Design review: an antibody Fv against an NfeD-like protein

The target was an NfeD-like C-terminal domain-containing protein from Actinomycetes, possibly a single domain of it: MSDPVVGLTGTLTSPIRGAGMLGEVLVAIRGGTELYIARAVEAIPAGTTVLVIGVNPGRIVDVVPWIPPPTPAETI

The starting design was this Fv: VH: QVQLQQPGAELVKPGASVRLSCKASGYTFTDYLLYWVRQRPGQGLQSIGGILTFVDFTNFNERFKTKATLTVDKSSSIAYLQLNSLTSEDSAVYYCTRIVWSRYGTARFYWGQGTLVTVSA VL: DIQMTQTTSSLSASLGDRVTISCRASQDIKNMLNWYQQKPDGTVKLLIYYANRLQSGVSSRFSGSGSGTDYSLTIKNLEQEDIATYFCQQPMQFLLTFGGGTKLEIK

Folding the sequences together gives this model.
Amino acid sequence: MSDPVVGLTGTLTSPIRGAGMLGEVLVAIRGGTELYIARAVEAIPAGTTVLVIGVNPGRIVDVVPWIPPPTPAETI
Amino acid sequence: QVQLQQPGAELVKPGASVRLSCKASGYTFTDYLLYWVRQRPGQGLQSIGGILTFVDFTNFNERFKTKATLTVDKSSSIAYLQLNSLTSEDSAVYYCTRIVWSRYGTARFYWGQGTLVTVSA
Amino acid sequence: DIQMTQTTSSLSASLGDRVTISCRASQDIKNMLNWYQQKPDGTVKLLIYYANRLQSGVSSRFSGSGSGTDYSLTIKNLEQEDIATYFCQQPMQFLLTFGGGTKLEIK
């Protein structure tokens, strides 16, 4: 049975600076917003919308970039 | 331009399985979301599930977890949806769709023309 | 799951008219909303993404607006080719969900 956070998206509030390095993601879950520790196989800037594809011990989620919103404030 | 090619129709008997294909042409990229959606006669669009190809993440609408299986042959750019234990409730048009994006670009959305699946004795 | 609701299932209008189609999400989707056109032959075309961005190659007669849970598609100067069903769809979560559609007919 998969963790309910898998398949949800969130916004990185601090960046993932490289493969396996840790950032932070806010995820809308359980009717609220929860902060998770996030890691990825690549660097992902803060403000990026990411998809949770896995959960690990210690409330660490594996994330990938999700369909980007073309918002100028979050990208350049 | 990318085009998604699906066979036009499949006729199957109740209780059987069917494997629907979706082939991309004009394609030069490997990372995308592949998603399947169905539309029963006179009804709206219902999500089945998808696969995110660059990490092999697959997930389904709960209603389809035992009904459907997804696979992708990346070398041929063909995706497959297998539907099991078909009933008349599964008669519908089945669309494949792909969403392709880059870190700095906009997403591109592609839809197949759909395969009409008819489940009839 | 995020439920998408289009309360108007069909709409009749005249050539040259302006129409607005509404869509409501069961939770804040932060402008992550697409609008699609499905022609009577079943073909589906993306019109609007991220609530208000016009897809390349789509007429500027189409526009999107809204935020939070409430979104709208506006079609101005209706043409015969606009006969179709229009549906909204959210890509905020992996489970993509669609509105029930609004069928547009031209008198």
């Amino acid at each position: 049975m998969s963790d309910p956070v898998v398949g949800l998206t969130g916004t990185l509030t601090s960046p993932i600076r490289g493969a396996g390095m840790l950032g932070e993601v806010l995820v809308a879950i359980r009717g609220g917003t929860e902060l998770y520790i996030a890691r990825a196989v690549e660097a992902i800037p803060a403000g990026t919308t990411v998809l949770v594809i896995g959960v690990n011990p210690g409330r660490i989620v594996d994330v990938v970039p999700w369909i980007p919103p073309p918002t100028p404030a979050e990208t350049i | 331009q990318v085009q998604l090619q699906q066979p036009g129709a499949e006729l199957v008997k109740p209780g059987a399985s069917v494997r629907l294909s979706c082939k991309a042409s004009g394609y030069t990229f490997t990372d995308y979301l592949l998603y399947w959606v169905r539309q029963r006669p006179g009804q709206g669009l219902q999500s089945i599930g998808g696969i995110l190809t660059f990490v092999d993440f697959t997930n389904f609408n709960e209603r389809f977890k035992t009904k459907a299986t997804l696979t992708v042959d990346k070398s041929s750019s063909i995706a497959y949806l297998q539907l099991n234990s078909l009933t008349s409730e599964d008669s519908a048009v089945y669309y494949c769709t792909r969403i392709v994006w880059s870190r700095y670009g906009t997403a591109r959305f592609y839809w197949g023309q759909g395969t009409l699946v008819t489940v009839s004795a | 799951d995020i439920q998408m609701t289009q309360t108007t299932s069909s709409l009749s209008a005249s050539l040259g008219d302006r129409v607005t189609i509404s869509c409501r999400a069961s939770q804040d989707i932060k402008n992550m909303l697409n609008w699609y056109q499905q022609k009577p032959d079943g073909t589906v075309k993306l019109l609007i993404y991220y609530a208000n961005r016009l897809q390349s190659g789509v007429s500027s007669r189409f526009s999107g607006s809204g935020s939070g849970t409430d979104y709208s598609l506006t079609i101005k100067n209706l043409e015969q080719e606009d006969i179709a069903t229009y549906f909204c769809q959210q890509p905020m979560q992996f489970l993509l969900t669609f509105g029930g559609g609004t069928k547009l007919e031209i008198k």

Numbering runs sequentially along each chain shown. H: and L: mark the binder's heavy and light chains, and unprefixed residues belong to the target. All structures and effects were computed, with a prediction rather than an assay deciding each outcome.

The site was largely hydrophobic, combining strand residues such as Gly7, Thr9, Leu51, Ile53 and Val64 with a loop running through Trp66, Ile67, Pro68, Pro69 and Pro70. In the starting model, CDR-H2 and CDR-L3 covered the strands, CDR-H3 and CDR-L2 met the loop, and H:Arg103 paired with nearby Glu42.

Trial 1. H:Trp101Phe + H:Ala107Pro + L:Met92Phe altered both CDR3 loops. H:Trp101 had lain against Trp66, Ile67 and Pro68, H:Ala107 had grazed Ile67, and the L:Met92 backbone had hydrogen-bonded to Thr9. The way I see it, the set was a predicted gain for binding, and it became the working design. Both phenylalanines kept their predecessors' contacts, while L:Phe92 added Ala28, H:Pro107 settled against Ile67, and H:Arg103 reached Pro65. Fuller hydrophobic packing probably helped, though no single edit could be credited.

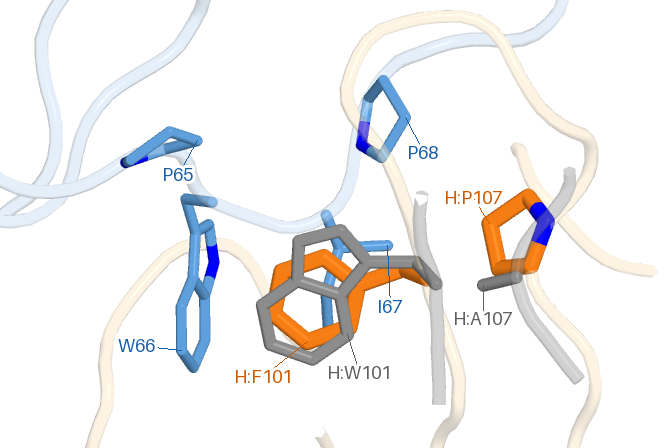
H:Trp101Phe + H:Ala107Pro beside Pro65, Trp66, Ile67 and Pro68, with old side chains gray, new ones orange and target residues blue. Only one of the repeated predictions is pictured each time, with dashes for its possible hydrogen bonds; a bond that most other predictions lack is treated as absent in the text.

Trial 2. H:Phe57Leu replaced a CDR-H2 ring that rested on Val6, Leu51 and Ile53. In silico, the edit lowered affinity sharply, and it was dropped. The variant could not be placed reliably on the target. Leucine is also hydrophobic, so this patch may need the breadth of a ring.

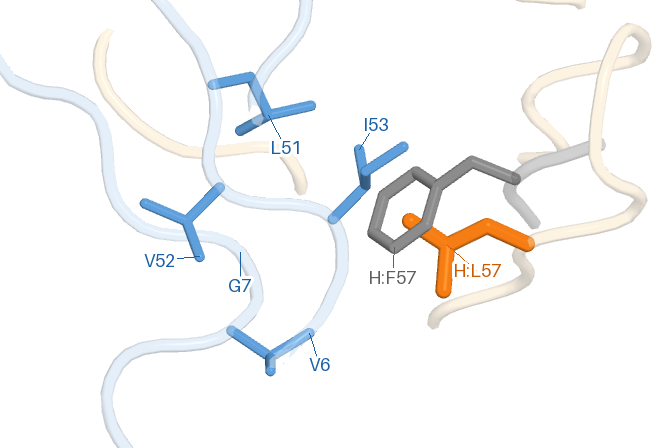
H:Phe57Leu with Val6, Leu51 and Ile53.

Trial 3. H:Leu33Ile + H:Ser102Tyr + H:Arg103Lys changed CDR-H1 and CDR-H3. H:Leu33 had touched Trp66 and H:Ser102 had brushed Pro68, while H:Arg103 had engaged Glu42, Pro65 and the Ala43 backbone. Predicted affinity fell steeply, and the working design stood. H:Ile33 still met Trp66 and H:Tyr102 leaned on Pro68, but H:Lys103 kept only the Glu42 salt bridge. CDR-H2 also lost contacts with Leu51, Val64 and Trp66. Lysine's more limited hydrogen bonding or isoleucine's branching could have been responsible, but the edits were not separated.

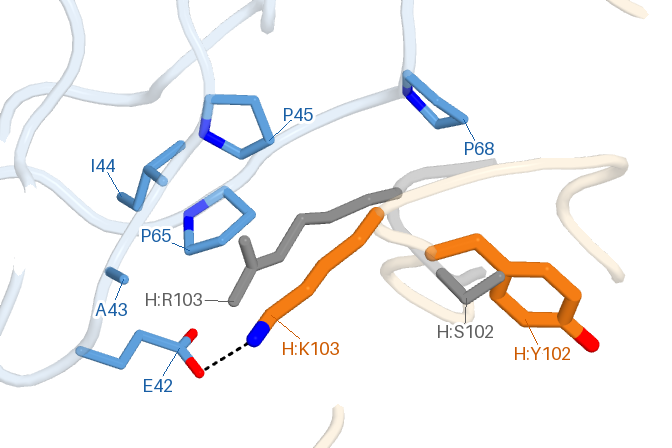
H:Ser102Tyr + H:Arg103Lys near Glu42, Ala43, Pro65 and Pro68.

Trial 4. L:Tyr50Asp exchanged a CDR-L2 ring lying on Pro69 and Pro70 for a short acid. I read the prediction as a loss for binding, and the edit was not kept. The aspartate found no lasting partner. CDR-H3 gained backbone hydrogen bonds to Thr71 and Glu74, but the heavy chain lost contacts with Leu51, Ile67 and Pro68. Aromatic faces stack well on prolines, and the new bonds apparently did not repay the lost packing.

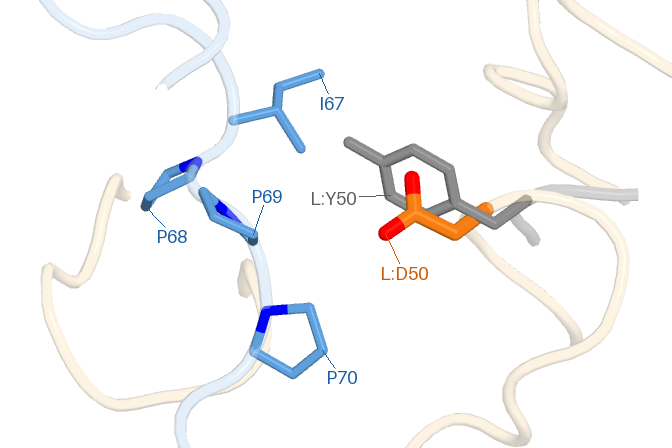
L:Tyr50Asp alongside Ile67, Pro68, Pro69 and Pro70.

Trial 5. L:Arg53Tyr changed another CDR-L2 residue that lay against Pro70. In silico, it raised affinity, and it joined the working design. The tyrosine touched the same proline, so the contacts alone did not explain the gain. A ring may suit that surface better than a flexible, charged side chain.

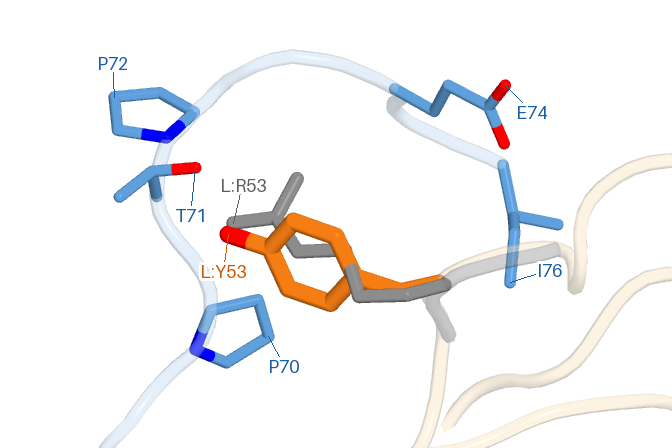
L:Arg53Tyr with Pro70, Thr71 and Pro72.

Trial 6. L:Met32Trp enlarged a CDR-L1 residue that only skimmed Trp66 and Ile67. Predicted affinity stayed about the same, so methionine remained. The tryptophan spread across Ile67, Pro68 and Pro69, and the contacts did not reveal why that extra coverage brought no benefit.

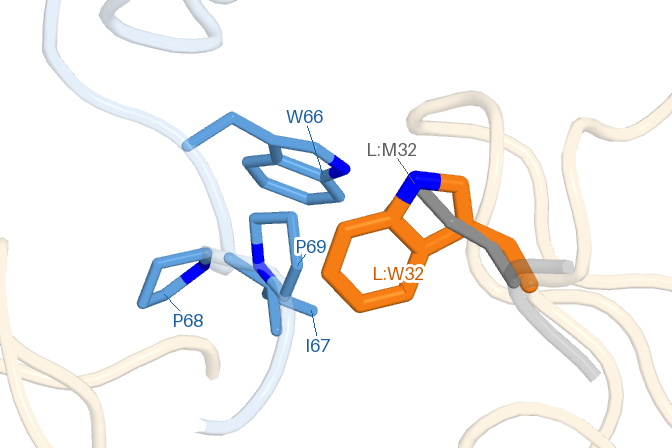
L:Met32Trp beside Trp66, Ile67, Pro68 and Pro69.

Trial 7. L:Lys30Gly removed a CDR-L1 side chain with no consistent target partner. As I see it, this was a non-event for predicted binding, and it was not adopted. Glycine made no stable contact either, suggesting that the lysine's charge contributed little.

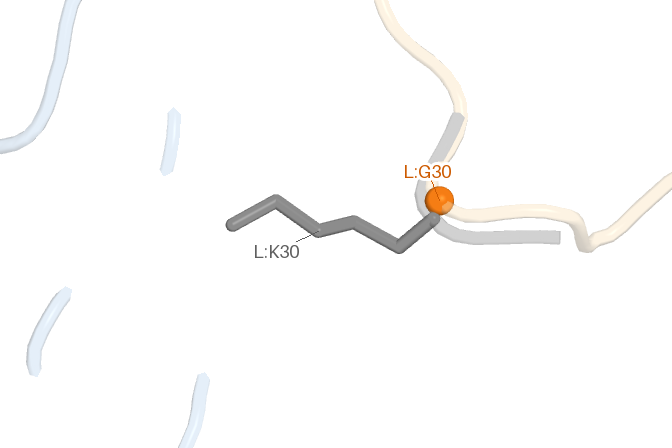
L:Lys30Gly, with no target residue near enough to draw.

Trial 8. H:Leu52Asn + L:Tyr50Arg + L:Leu54Phe altered both CDR2 loops. H:Leu52 had rested on Trp66 and L:Tyr50 on Pro69 and Pro70, whereas L:Leu54 had no regular contact. In silico, the combination greatly reduced affinity and was discarded. No dependable binding arrangement emerged. Putting polar groups at two packing positions was a plausible cause, although each edit's share was unknown.

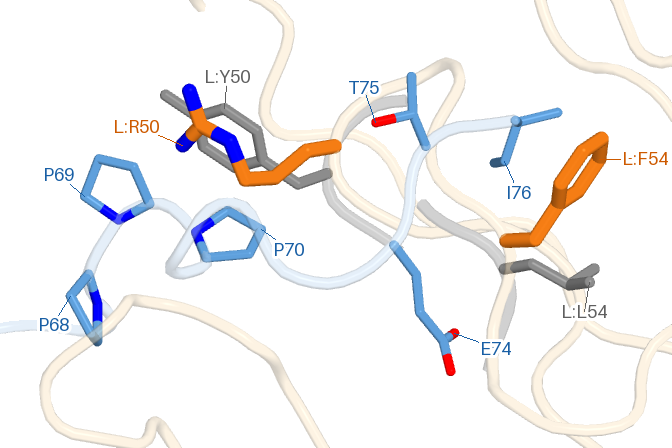
L:Tyr50Arg + L:Leu54Phe overlaid on the working design's pose, near Pro68 to Pro70 and Glu74 to Ile76.

Trial 9. H:Leu33Asp put an acid where a CDR-H1 leucine met Trp66. Predicted affinity went far down, and leucine stayed. The aspartate did not hold on to the target, and the binder shifted. L:Tyr53 picked up Thr75, while CDR-H2 lost contacts with Leu51, Val64 and Trp66. The same contacts had gone in the variant carrying H:Ile33, hinting that leucine's shape, as well as its hydrophobicity, helped seat the heavy chain.

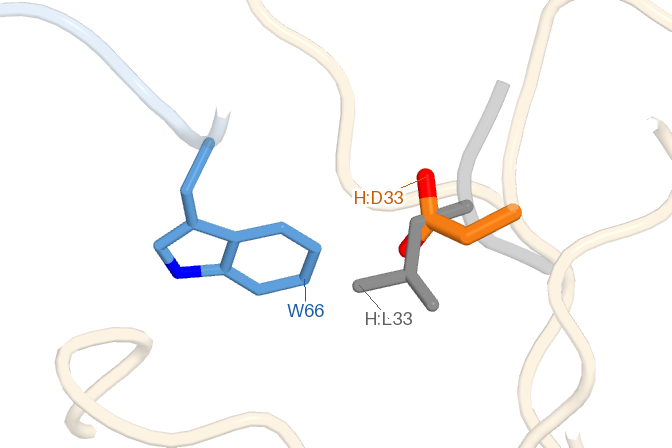
H:Leu33Asp and Trp66.

Trial 10. L:Phe94Asp replaced a CDR-L3 residue that nestled against Gly7, Leu51 and Trp66 and shared a backbone-to-backbone hydrogen bond with Gly7. To my eye, the prediction was a major loss for binding, and the edit was rejected. The modelled complex was too uncertain for contacts to be read. A small, charged side chain probably could not fill the ring's nonpolar niche.

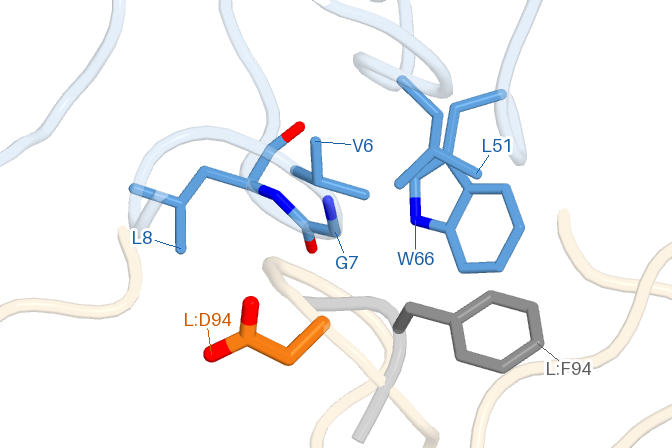
L:Phe94Asp superimposed on the working design's pose, with Gly7, Leu51 and Trp66.

Trial 11. H:Tyr104Arg changed a CDR-H3 residue in glancing contact with Pro45 and Pro68. In silico, affinity was essentially unaltered, and tyrosine was retained. Arginine formed no persistent contact, so the ring's light touches had probably been worth little.

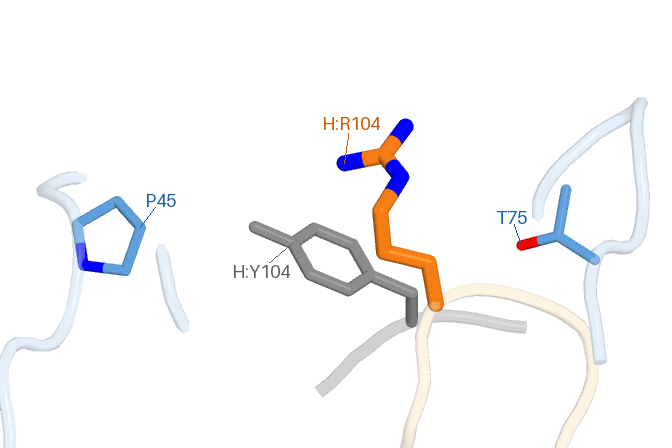
H:Tyr104Arg with Pro45 and Thr75.

Trial 12. L:Asn52Ser shortened a CDR-L2 residue that did not steadily engage the target. Predicted affinity held about level, and the working design was unchanged. Serine was equally uninvolved, as might be expected of a small polar exchange outside the contact surface.

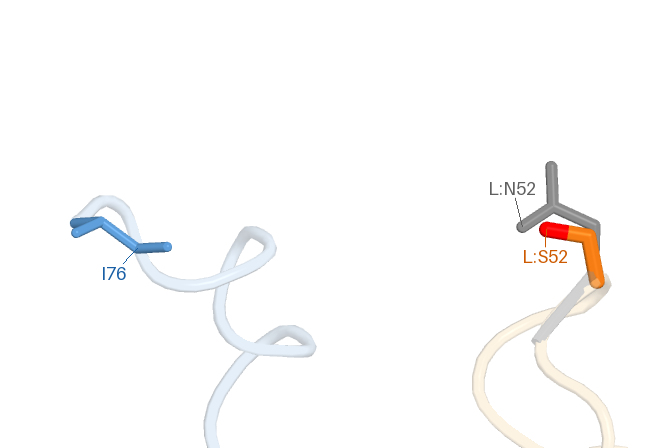
L:Asn52Ser and Ile76.

Trial 13. L:Leu54Tyr placed a ring at a CDR-L2 position with no settled target contact. I judged it neutral for predicted binding, and it was not carried forward. Tyrosine reached Ile76, but that residue ends the target chain shown and may be too mobile to reward packing.

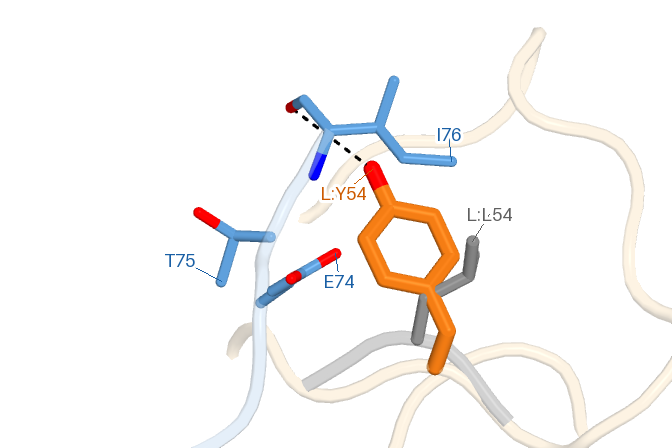
L:Leu54Tyr near Glu74, Thr75 and Ile76.

Trial 14. L:Phe94Thr substituted a small, uncharged residue for the ring against Gly7, Leu51 and Trp66. In silico, affinity dropped heavily, and phenylalanine was kept. As with aspartate, no trustworthy placement resulted. This pointed to the missing ring, more than added charge, as the shared problem.

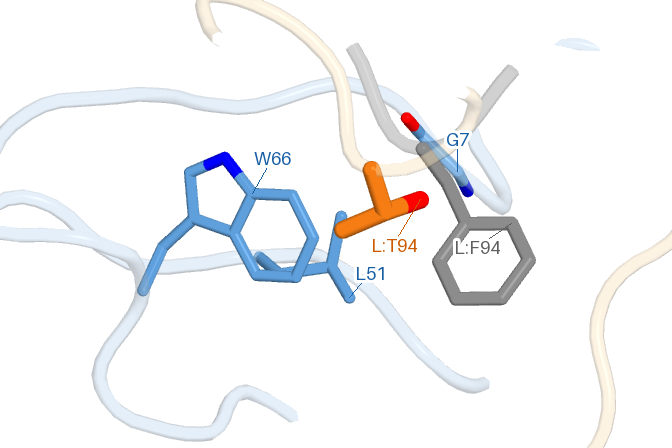
L:Phe94Thr overlaid on the working design's pose, with Gly7, Leu51 and Trp66.

Trial 15. H:Ile99Thr + H:Tyr104Trp + L:Asn52Pro changed CDR-H3 and CDR-L2. H:Ile99 had pressed against Ile67, H:Tyr104 had grazed Pro45 and Pro68, and L:Asn52 had no stable partner. Predicted affinity was much lower, and the set was dropped. H:Thr99 only brushed Ile67, and the other new residues made no lasting contact. H:Arg103 lost its bond to Ala43 and L:Phe92 left Ala28, although L:Phe92 gained a backbone hydrogen bond to Trp66 and L:Tyr50 reached Ile67. Earlier tolerance at the other two positions made H:Ile99Thr a suspect, but tryptophan's bulk or proline's rigidity could also have mattered.

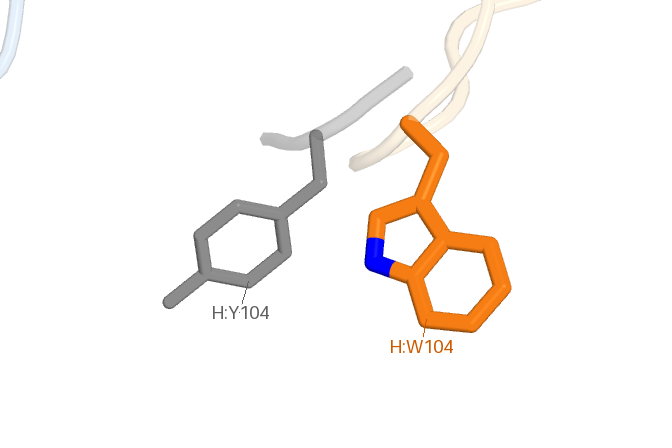
H:Tyr104Trp, with the earlier binder laid onto the variant's pose and no target residue close enough to draw.

Trial 16. L:Leu54Asn put a polar residue in place of a CDR-L2 leucine that lacked steady target contact. In my reading, it made no real difference to predicted binding, and leucine remained. Asparagine also found no partner, which, together with the tyrosine result, suggested a permissive position.

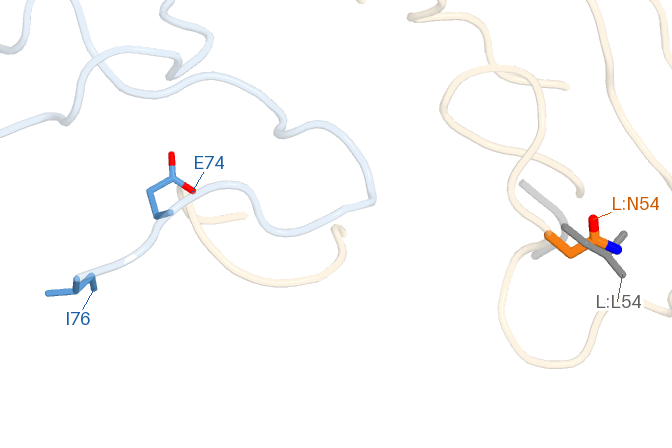
L:Leu54Asn with Glu74 and Ile76.

The best design was the one from trial 5, carrying H:Trp101Phe + H:Ala107Pro + L:Arg53Tyr + L:Met92Phe. Its interface was modelled with confidence, and its predicted binding was far better than that of the starting design.

Its sequence was: VH: QVQLQQPGAELVKPGASVRLSCKASGYTFTDYLLYWVRQRPGQGLQSIGGILTFVDFTNFNERFKTKATLTVDKSSSIAYLQLNSLTSEDSAVYYCTRIVFSRYGTPRFYWGQGTLVTVSA VL: DIQMTQTTSSLSASLGDRVTISCRASQDIKNMLNWYQQKPDGTVKLLIYYANYLQSGVSSRFSGSGSGTDYSLTIKNLEQEDIATYFCQQPFQFLLTFGGGTKLEIK

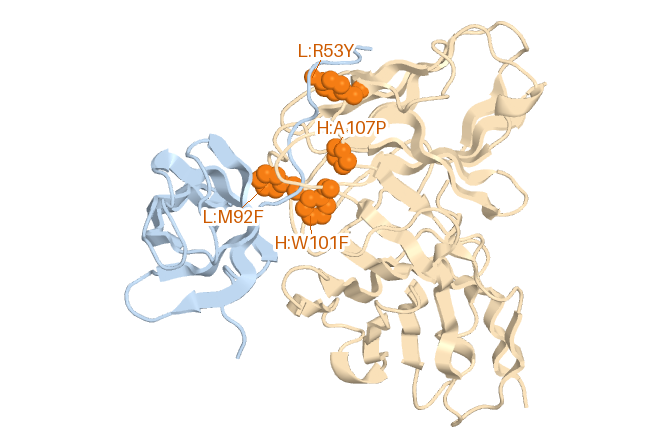
The whole final complex, with the target pale blue, the binder pale orange and side chains that differ from the start as orange spheres.

The predictions favored well-fitted hydrophobic side chains over the strands and around Trp66. The clearest cases were aromatic rings at H:Phe57 and L:Phe94 and a leucine at H:Leu33. Along Pro69 and Pro70, they favored the rings of L:Tyr50 and L:Tyr53. Support came only from combined edits for the nonpolar packing of H:Leu52, H:Ile99, H:Phe101, H:Pro107 and L:Phe92, and for H:Arg103 as the partner of Glu42 and Ala43. The edits to avoid were those that shrank the main packing residues or made them polar or charged. Single edits at L:Lys30, L:Met32, L:Asn52, L:Leu54 and H:Tyr104 left predicted binding about where it was, even when they added contacts.